User: The target is a BON domain-containing protein from an Anaerolineales bacterium, possibly just one domain of it. How does the starting nanobody sit on it?

Target: MTANDEVMTMEQVEILIRGHIDGHWSEWLGGLQITYVEQDKTRLTGAIADQAMLHGILTKLRDLDAKIISVNLQEGVNHE

Starting nanobody: QVQLVESGGGLVQPGRSLRLSCAASGYSLRGKAVAWYRQAPGKQRELVASIILSFFMDYADSVKGRFTISRDNGKNTVYLQMNSLKPEDTAVYYCNVREDDYWGQGTQVTVSS

Co-folded model of the target and the binder:
Amino acid sequence: MTANDEVMTMEQVEILIRGHIDGHWSEWLGGLQITYVEQDKTRLTGAIADQAMLHGILTKLRDLDAKIISVNLQEGVNHE
Amino acid sequence: QVQLVESGGGLVQPGRSLRLSCAASGYSLRGKAVAWYRQAPGKQRELVASIILSFFMDYADSVKGRFTISRDNGKNTVYLQMNSLKPEDTAVYYCNVREDDYWGQGTQVTVSS
């Protein structure tokens, strides 16, 4: 028996961070779009190929001392 | 009406284990960064462990290798497995949701011979 959540195709992520991250880091963070929200938060959004890519991005954010407050994944393969 | 309720604390001998639970109601923990803190009498509250998703965890050096944080989104609960407990682990343990800064009431852990 195979469940879809065991073979997960990740398409879109939203990472919320308390504080600001310089927009120059976008390419280093996998090309995620960096948007400032609520004056005290940064939102990173974009496509994630798999869990390993996401883990790498989270590790880089930790290296920048980013205070990650949430990570939301959407199964949103935008086909066609 | 958001509630975080810690449970699982108690009095145990050194070397024993406890598992703490932080159950949320009125608020989904899915996607949220959640942390355990502890505060011993007369000391400042300190971070013990944090978790992002089910696989991205950080631990204080004093607990690495002994404590494990985990989550079960289906039960809307975060856990702290505490093995090889030492008297220095005696504290009130609190869970915290980082985004909205929600805190539970705390659960007492006492490690004493």

Model: Every structure and outcome here is computed, not measured. Numbering runs sequentially along each chain, without an antibody scheme.

In the binder's CDR1, G31 and A33 form backbone hydrogen bonds with target strand residues V71 and I69. In CDR2, I52 and L53 cover target V71, F55 and F56 lie against the helical stretch from target Q51 to R62, and D58 forms a salt bridge with R62. In CDR3, R98 and E99 meet target R18 and I69.

User: The first round is M57W, where the binder's methionine only grazes target R62. How does it compare with the start?

Model: It probably underperforms by a wide margin. No reliable binding arrangement emerges, which so marginal a contact does not explain. The start remains the working design.

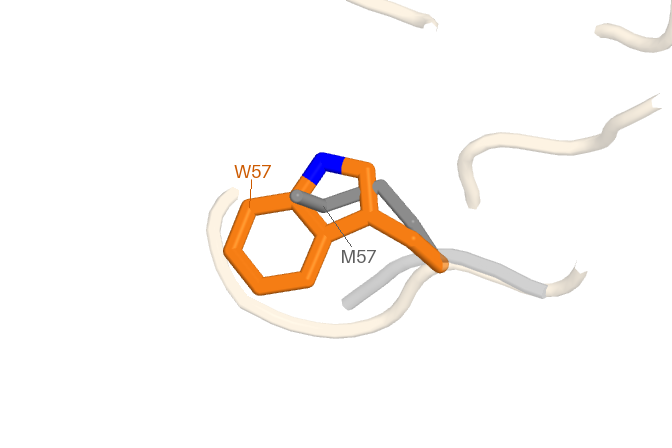
M57W overlaid on the earlier pose, with no target residue near enough to draw; close-ups show old side chains gray, new ones orange and target residues blue. Here and below, any dashes link polar atoms that lie close in one sampled model; the text goes by what most predictions agree on, which may be fewer bonds.

User: F55T/F56V/E99I replaces both phenylalanines on the target helix and the glutamate by target R18 and I69. How does the interaction change?

Model: It is predicted to be greatly diminished, with no dependable pose. Smaller side chains may leave the helix uncovered, though no single change can be blamed.

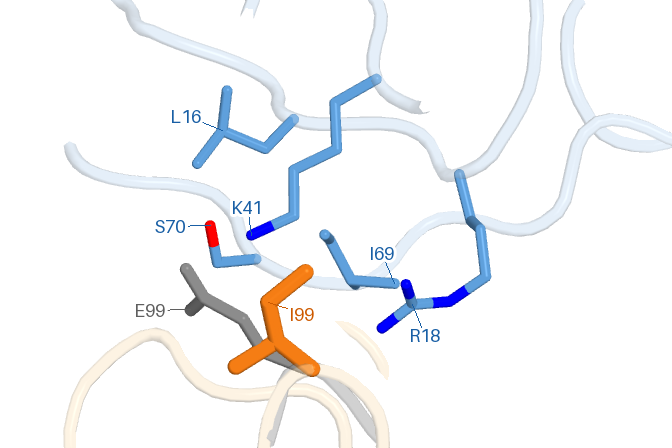
E99I overlaid on the earlier pose, near target R18, I69 and S70.

User: I52V/E99R shortens the side chain on target I68 and V71 and reverses that glutamate's charge. Is weaker binding predicted?

Model: Yes, much weaker binding is predicted, and the placement is uncertain. An arginine near target R18 could be repelled, but its effect is not isolated.

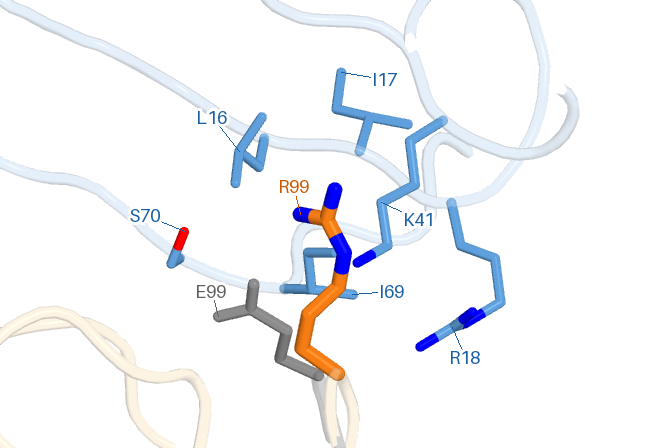
E99R overlaid on the earlier pose, near target R18, K41 and I69.

User: G31Q/I52Y/R98D alters the glycine bonded to target V71, the isoleucine on I68 and V71, and the arginine contacting R18, I68 and I69. Is the modelled binding tightened or loosened?

Model: Loosened greatly, by the look of the prediction, which settles on no clear pose. Added bulk at binder positions 31 and 52 might crowd the target strand.

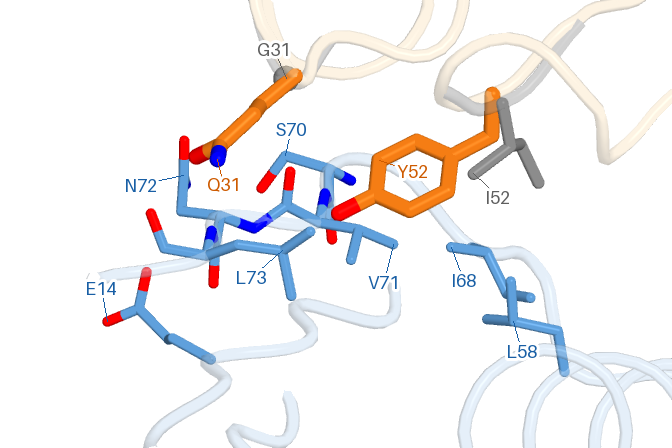
I52Y and G31Q overlaid on the earlier pose, near target I68, V71 and N72.

User: How does F55Y fare, on the ring touching target Q51, L54 and H55?

Model: It probably falls far short of the working design, and cannot be placed reliably. Tyrosine adds only a hydroxyl, so this spot may lack room or a hydrogen-bond partner for a polar tip.

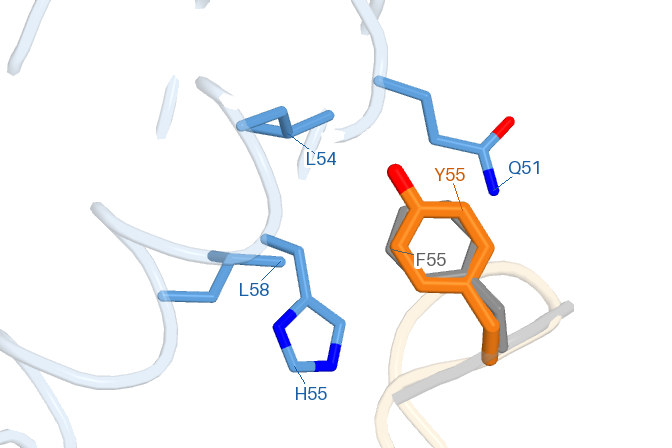
F55Y overlaid on the earlier pose, near target Q51, L54, H55 and L58.

User: E99 rests on target I69 and hydrogen-bonds to R18 through its backbone. What does E99Q do to the interaction?

Model: It leaves the predicted interaction about the same. Glutamine keeps both contacts and adds a hydrogen bond to target S70, suggesting that the charge is dispensable. The change is not kept.

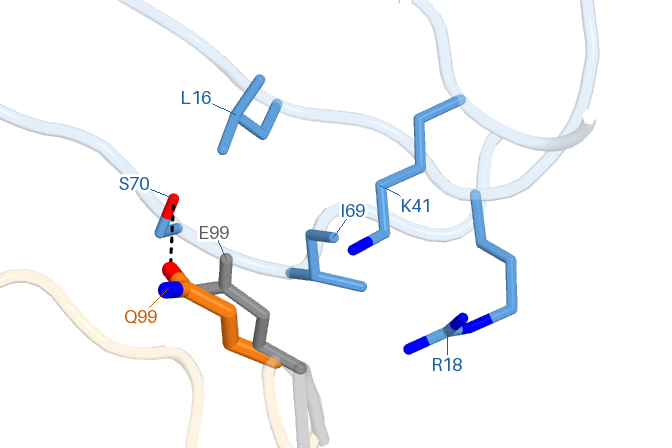
E99Q with target R18, I69 and S70.

User: G31N/L53V changes two residues contacting target V71. Is binding expected to be weaker?

Model: Yes, far weaker binding is expected, with no trustworthy pose. Asparagine may disturb the backbone pairing, or valine may reach V71 poorly; this round cannot separate them.

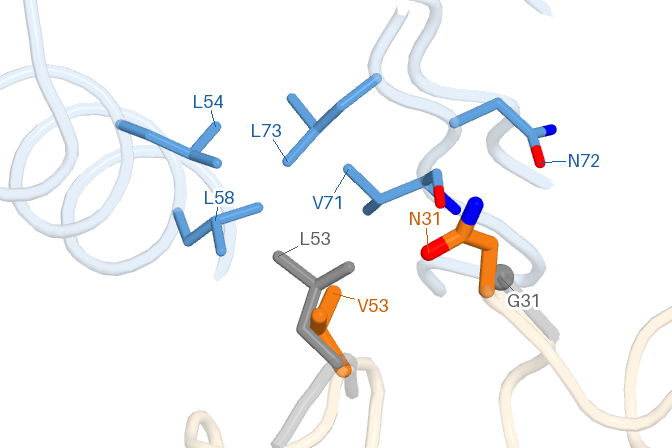
G31N and L53V overlaid on the earlier pose, near target L54, V71 and L73.

User: A33 both bonds to and leans on target I69. Is A33M predicted to tighten or loosen binding?

Model: Seemingly neither, in the prediction. Methionine keeps those contacts, while binder R98 loses its packing against I69. A backbone bond needs no particular side chain, which may explain the tolerance. The start still stands.

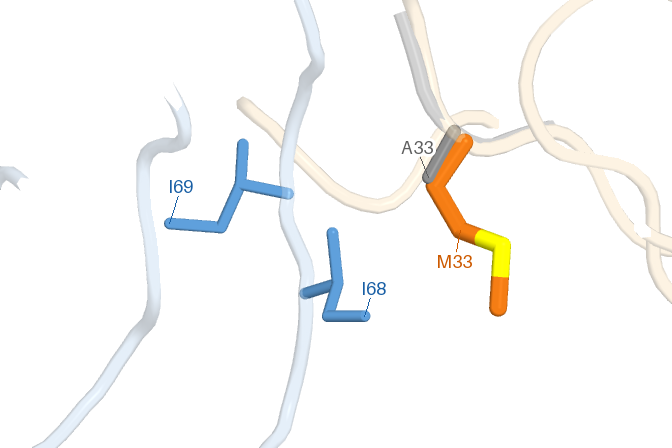
A33M with target I68 and I69.

User: K32H/R98D replaces a lysine that skims target I69 and S70, and the arginine by R18, I68 and I69. How does it compare?

Model: It probably outperforms the start, and becomes the working design. H32 settles against target S70. D98 keeps the R18 and I69 contacts but loses the bond to I68. Binder E99 now touches target K67, and binder D101 forms a salt bridge with R18. Shedding positive charge plausibly suits this basic patch, though the two changes share the credit.

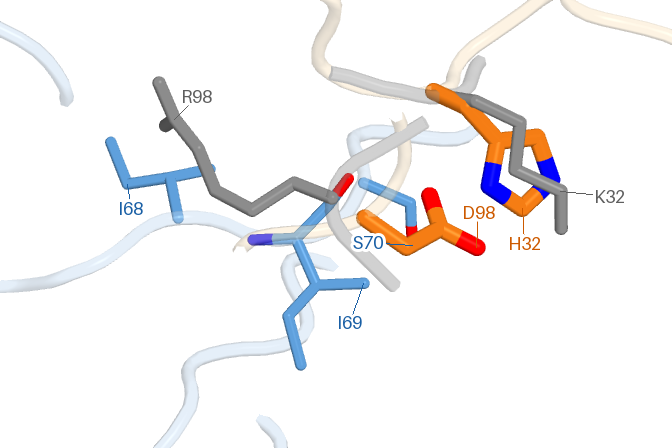
R98D and K32H with target I68, I69 and S70.

User: H32N/F55W/D98E changes the histidine on target S70, the ring on Q51, L54 and H55, and the aspartate by R18 and I69. What happens to the interaction?

Model: It is predicted to be diminished, so none is kept. W55 additionally reaches target L58, and E98 forms salt bridges with R18 and K67. However, N32 hardly meets the strand, binder E99 leaves K67, and D101 loses its bridge. Those losses may outweigh the gains.

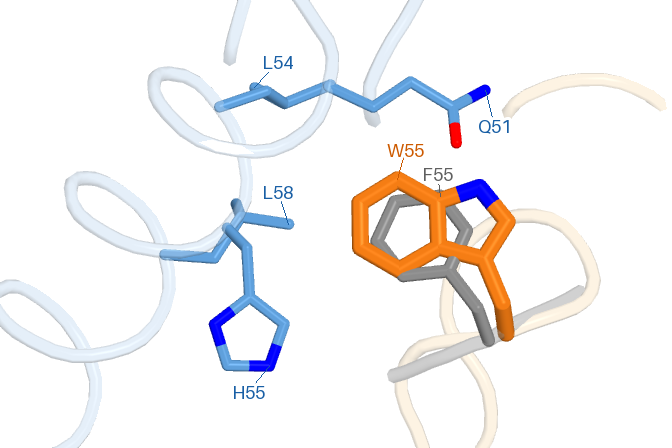
F55W with target Q51, L54, H55 and L58.

User: E99 in the working design contacts target R18, K67 and I69. Would weaker binding be expected from E99Q now?

Model: No, better binding is predicted, and the change is carried forward. Q99 keeps those contacts, nestles against target I68 and hydrogen-bonds to its backbone. Unlike glutamate, its amide can donate a hydrogen bond. Since the same change was neutral earlier, it may be filling the role that binder R98 vacated at I68.

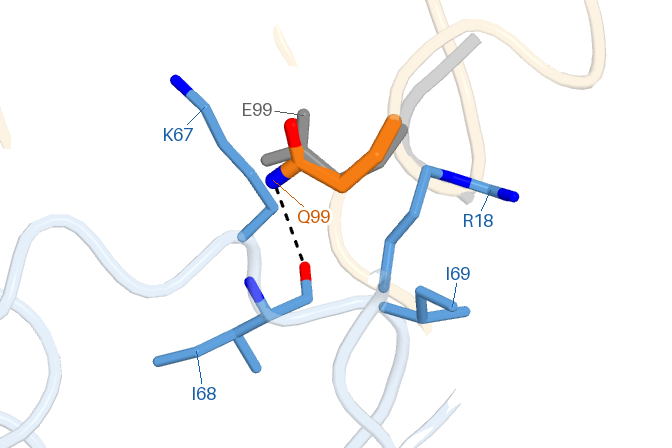
E99Q with target R18, K67, I68 and I69.

User: F56E/D98P/D101N replaces the ring on target H55, L58, T59 and R62, plus both aspartates contacting R18. Is the predicted binding tighter or looser?

Model: Much looser, as modelled, with no convincing pose. Any of the three could be responsible: glutamate puts charge against a leucine, proline lacks a backbone NH, and asparagine cannot form a salt bridge.

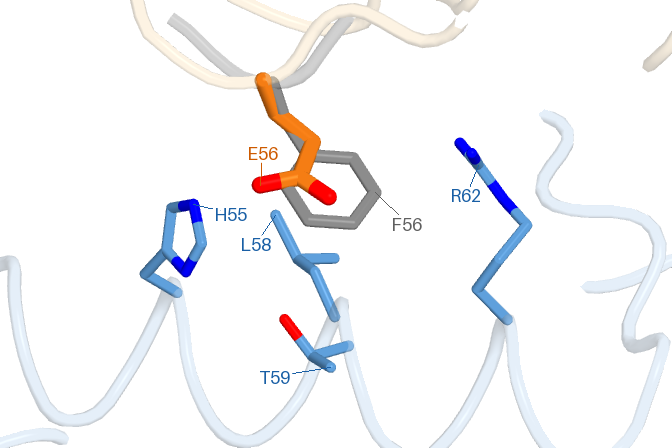
F56E overlaid on the earlier pose, near target H55, L58, T59 and R62.

User: I52V/F55W/D100G changes the isoleucine on target I68 and V71, the ring on Q51, L54 and H55, and an aspartate with no lasting target contact. How does it compare?

Model: It probably outperforms the working design, and takes its place. V52 retains both contacts, W55 extends to target L58, and G100 makes no stable contact. Wider coverage of the helix may help, but I52V and F55W each appeared in a losing combination too, so neither earns individual credit.

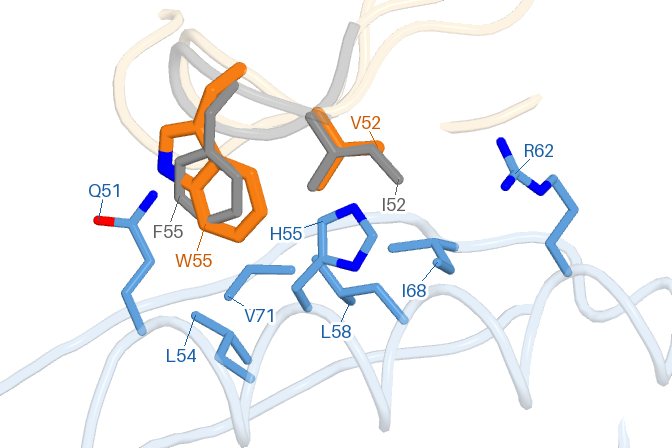
F55W and I52V with target L54, H55, L58, I68 and V71.

User: G31 pairs with the backbone of target V71. How does G31P alter the interaction?

Model: The computed interaction is diminished, although that bond survives. The contacts do not explain it; the loop may need glycine's conformational freedom, which would fit the glutamine and asparagine variants too.

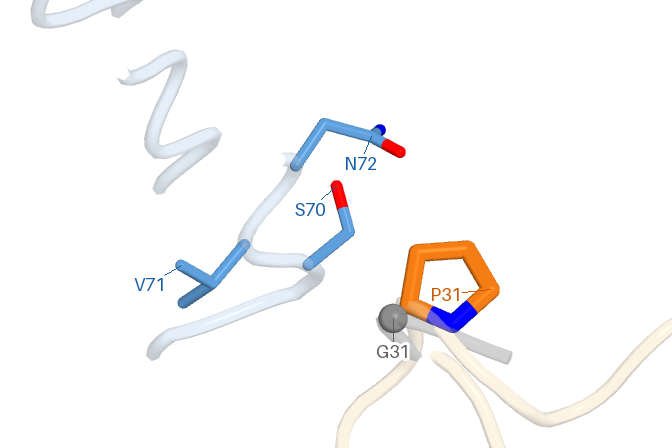
G31P with target S70, V71 and N72.

User: L53 lies against target V71. Would L53F be expected to bind less well?

Model: Yes, far weaker binding is predicted. Phenylalanine touches target L54 and L73 as well as V71, so more contact is not necessarily better. The rigid ring may fit awkwardly between helix and strand.

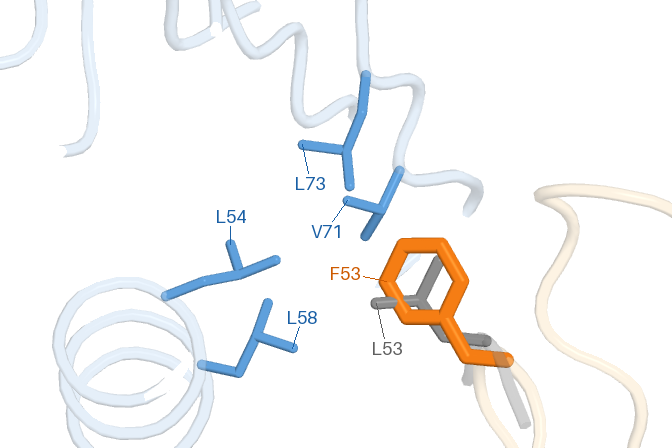
L53F with target L54, L58, V71 and L73.

User: W55H/F56I replaces both binder rings covering the target helix from Q51 to R62. Does the computed binding tighten or loosen?

Model: It loosens sharply, by the look of the prediction, and no secure pose remains. Smaller, more polar histidine and branched isoleucine probably cannot match those broad hydrophobic faces.

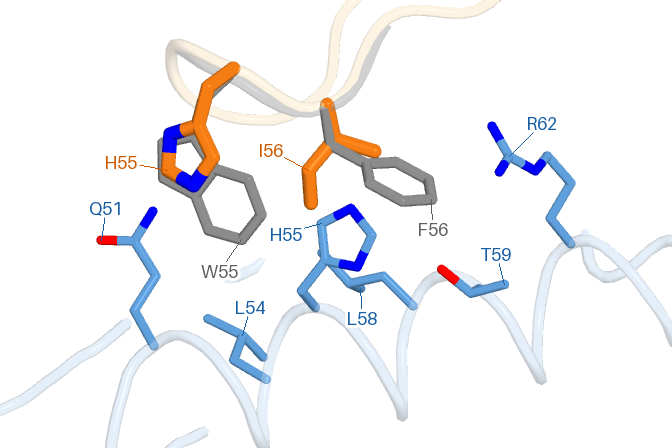
F56I and W55H overlaid on the earlier pose, near target L54, H55, L58 and R62.

User: Q99 contacts target R18, K67, I68 and I69. How does Q99Y compare?

Model: It probably underperforms, and is not kept. Tyrosine still meets target R18, K67 and I68, but loses the I68 hydrogen bond and the I69 contact, while binder D101 loses its salt bridge. The ring seems unable to stand in for the slender amide.

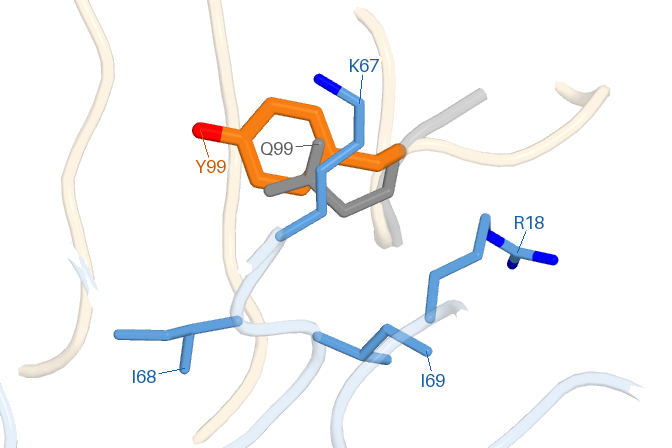
Q99Y with target R18, K67, I68 and I69.

User: Which design comes out best overall?

Model: The one carrying K32H/I52V/F55W/R98D/E99Q/D100G. It is predicted to bind far better than the start, with a confidently modelled interface.

Final nanobody: QVQLVESGGGLVQPGRSLRLSCAASGYSLRGHAVAWYRQAPGKQRELVASIVLSWFMDYADSVKGRFTISRDNGKNTVYLQMNSLKPEDTAVYYCNVDQGDYWGQGTQVTVSS

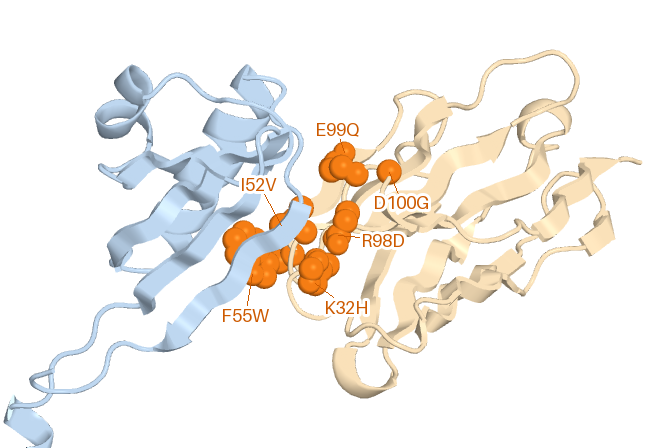
The final complex, with the target pale blue, the binder pale orange and side chains that differ from the start as orange spheres.

User: What does this target want from a binder?

Model: Along the target strand, the predictions favor backbone pairing through binder G31 and A33, with H32 against target S70 and moderate aliphatic side chains, V52 and L53, over V71. On the helix, they favor large hydrophobic aromatics, W55 and F56. Near target R18 and K67, they favor acidic D98 and D101, alongside Q99, whose amide bonds to target I68. Several of these preferences rest on combined changes.

In the binder, they disfavor proline at 31, phenylalanine at 53, tyrosine at 55 or 99, and tryptophan at 57. Combinations that replace G31 or shrink the helix-facing rings also fare badly, as does every variant that loses the salt bridge from D101 to target R18.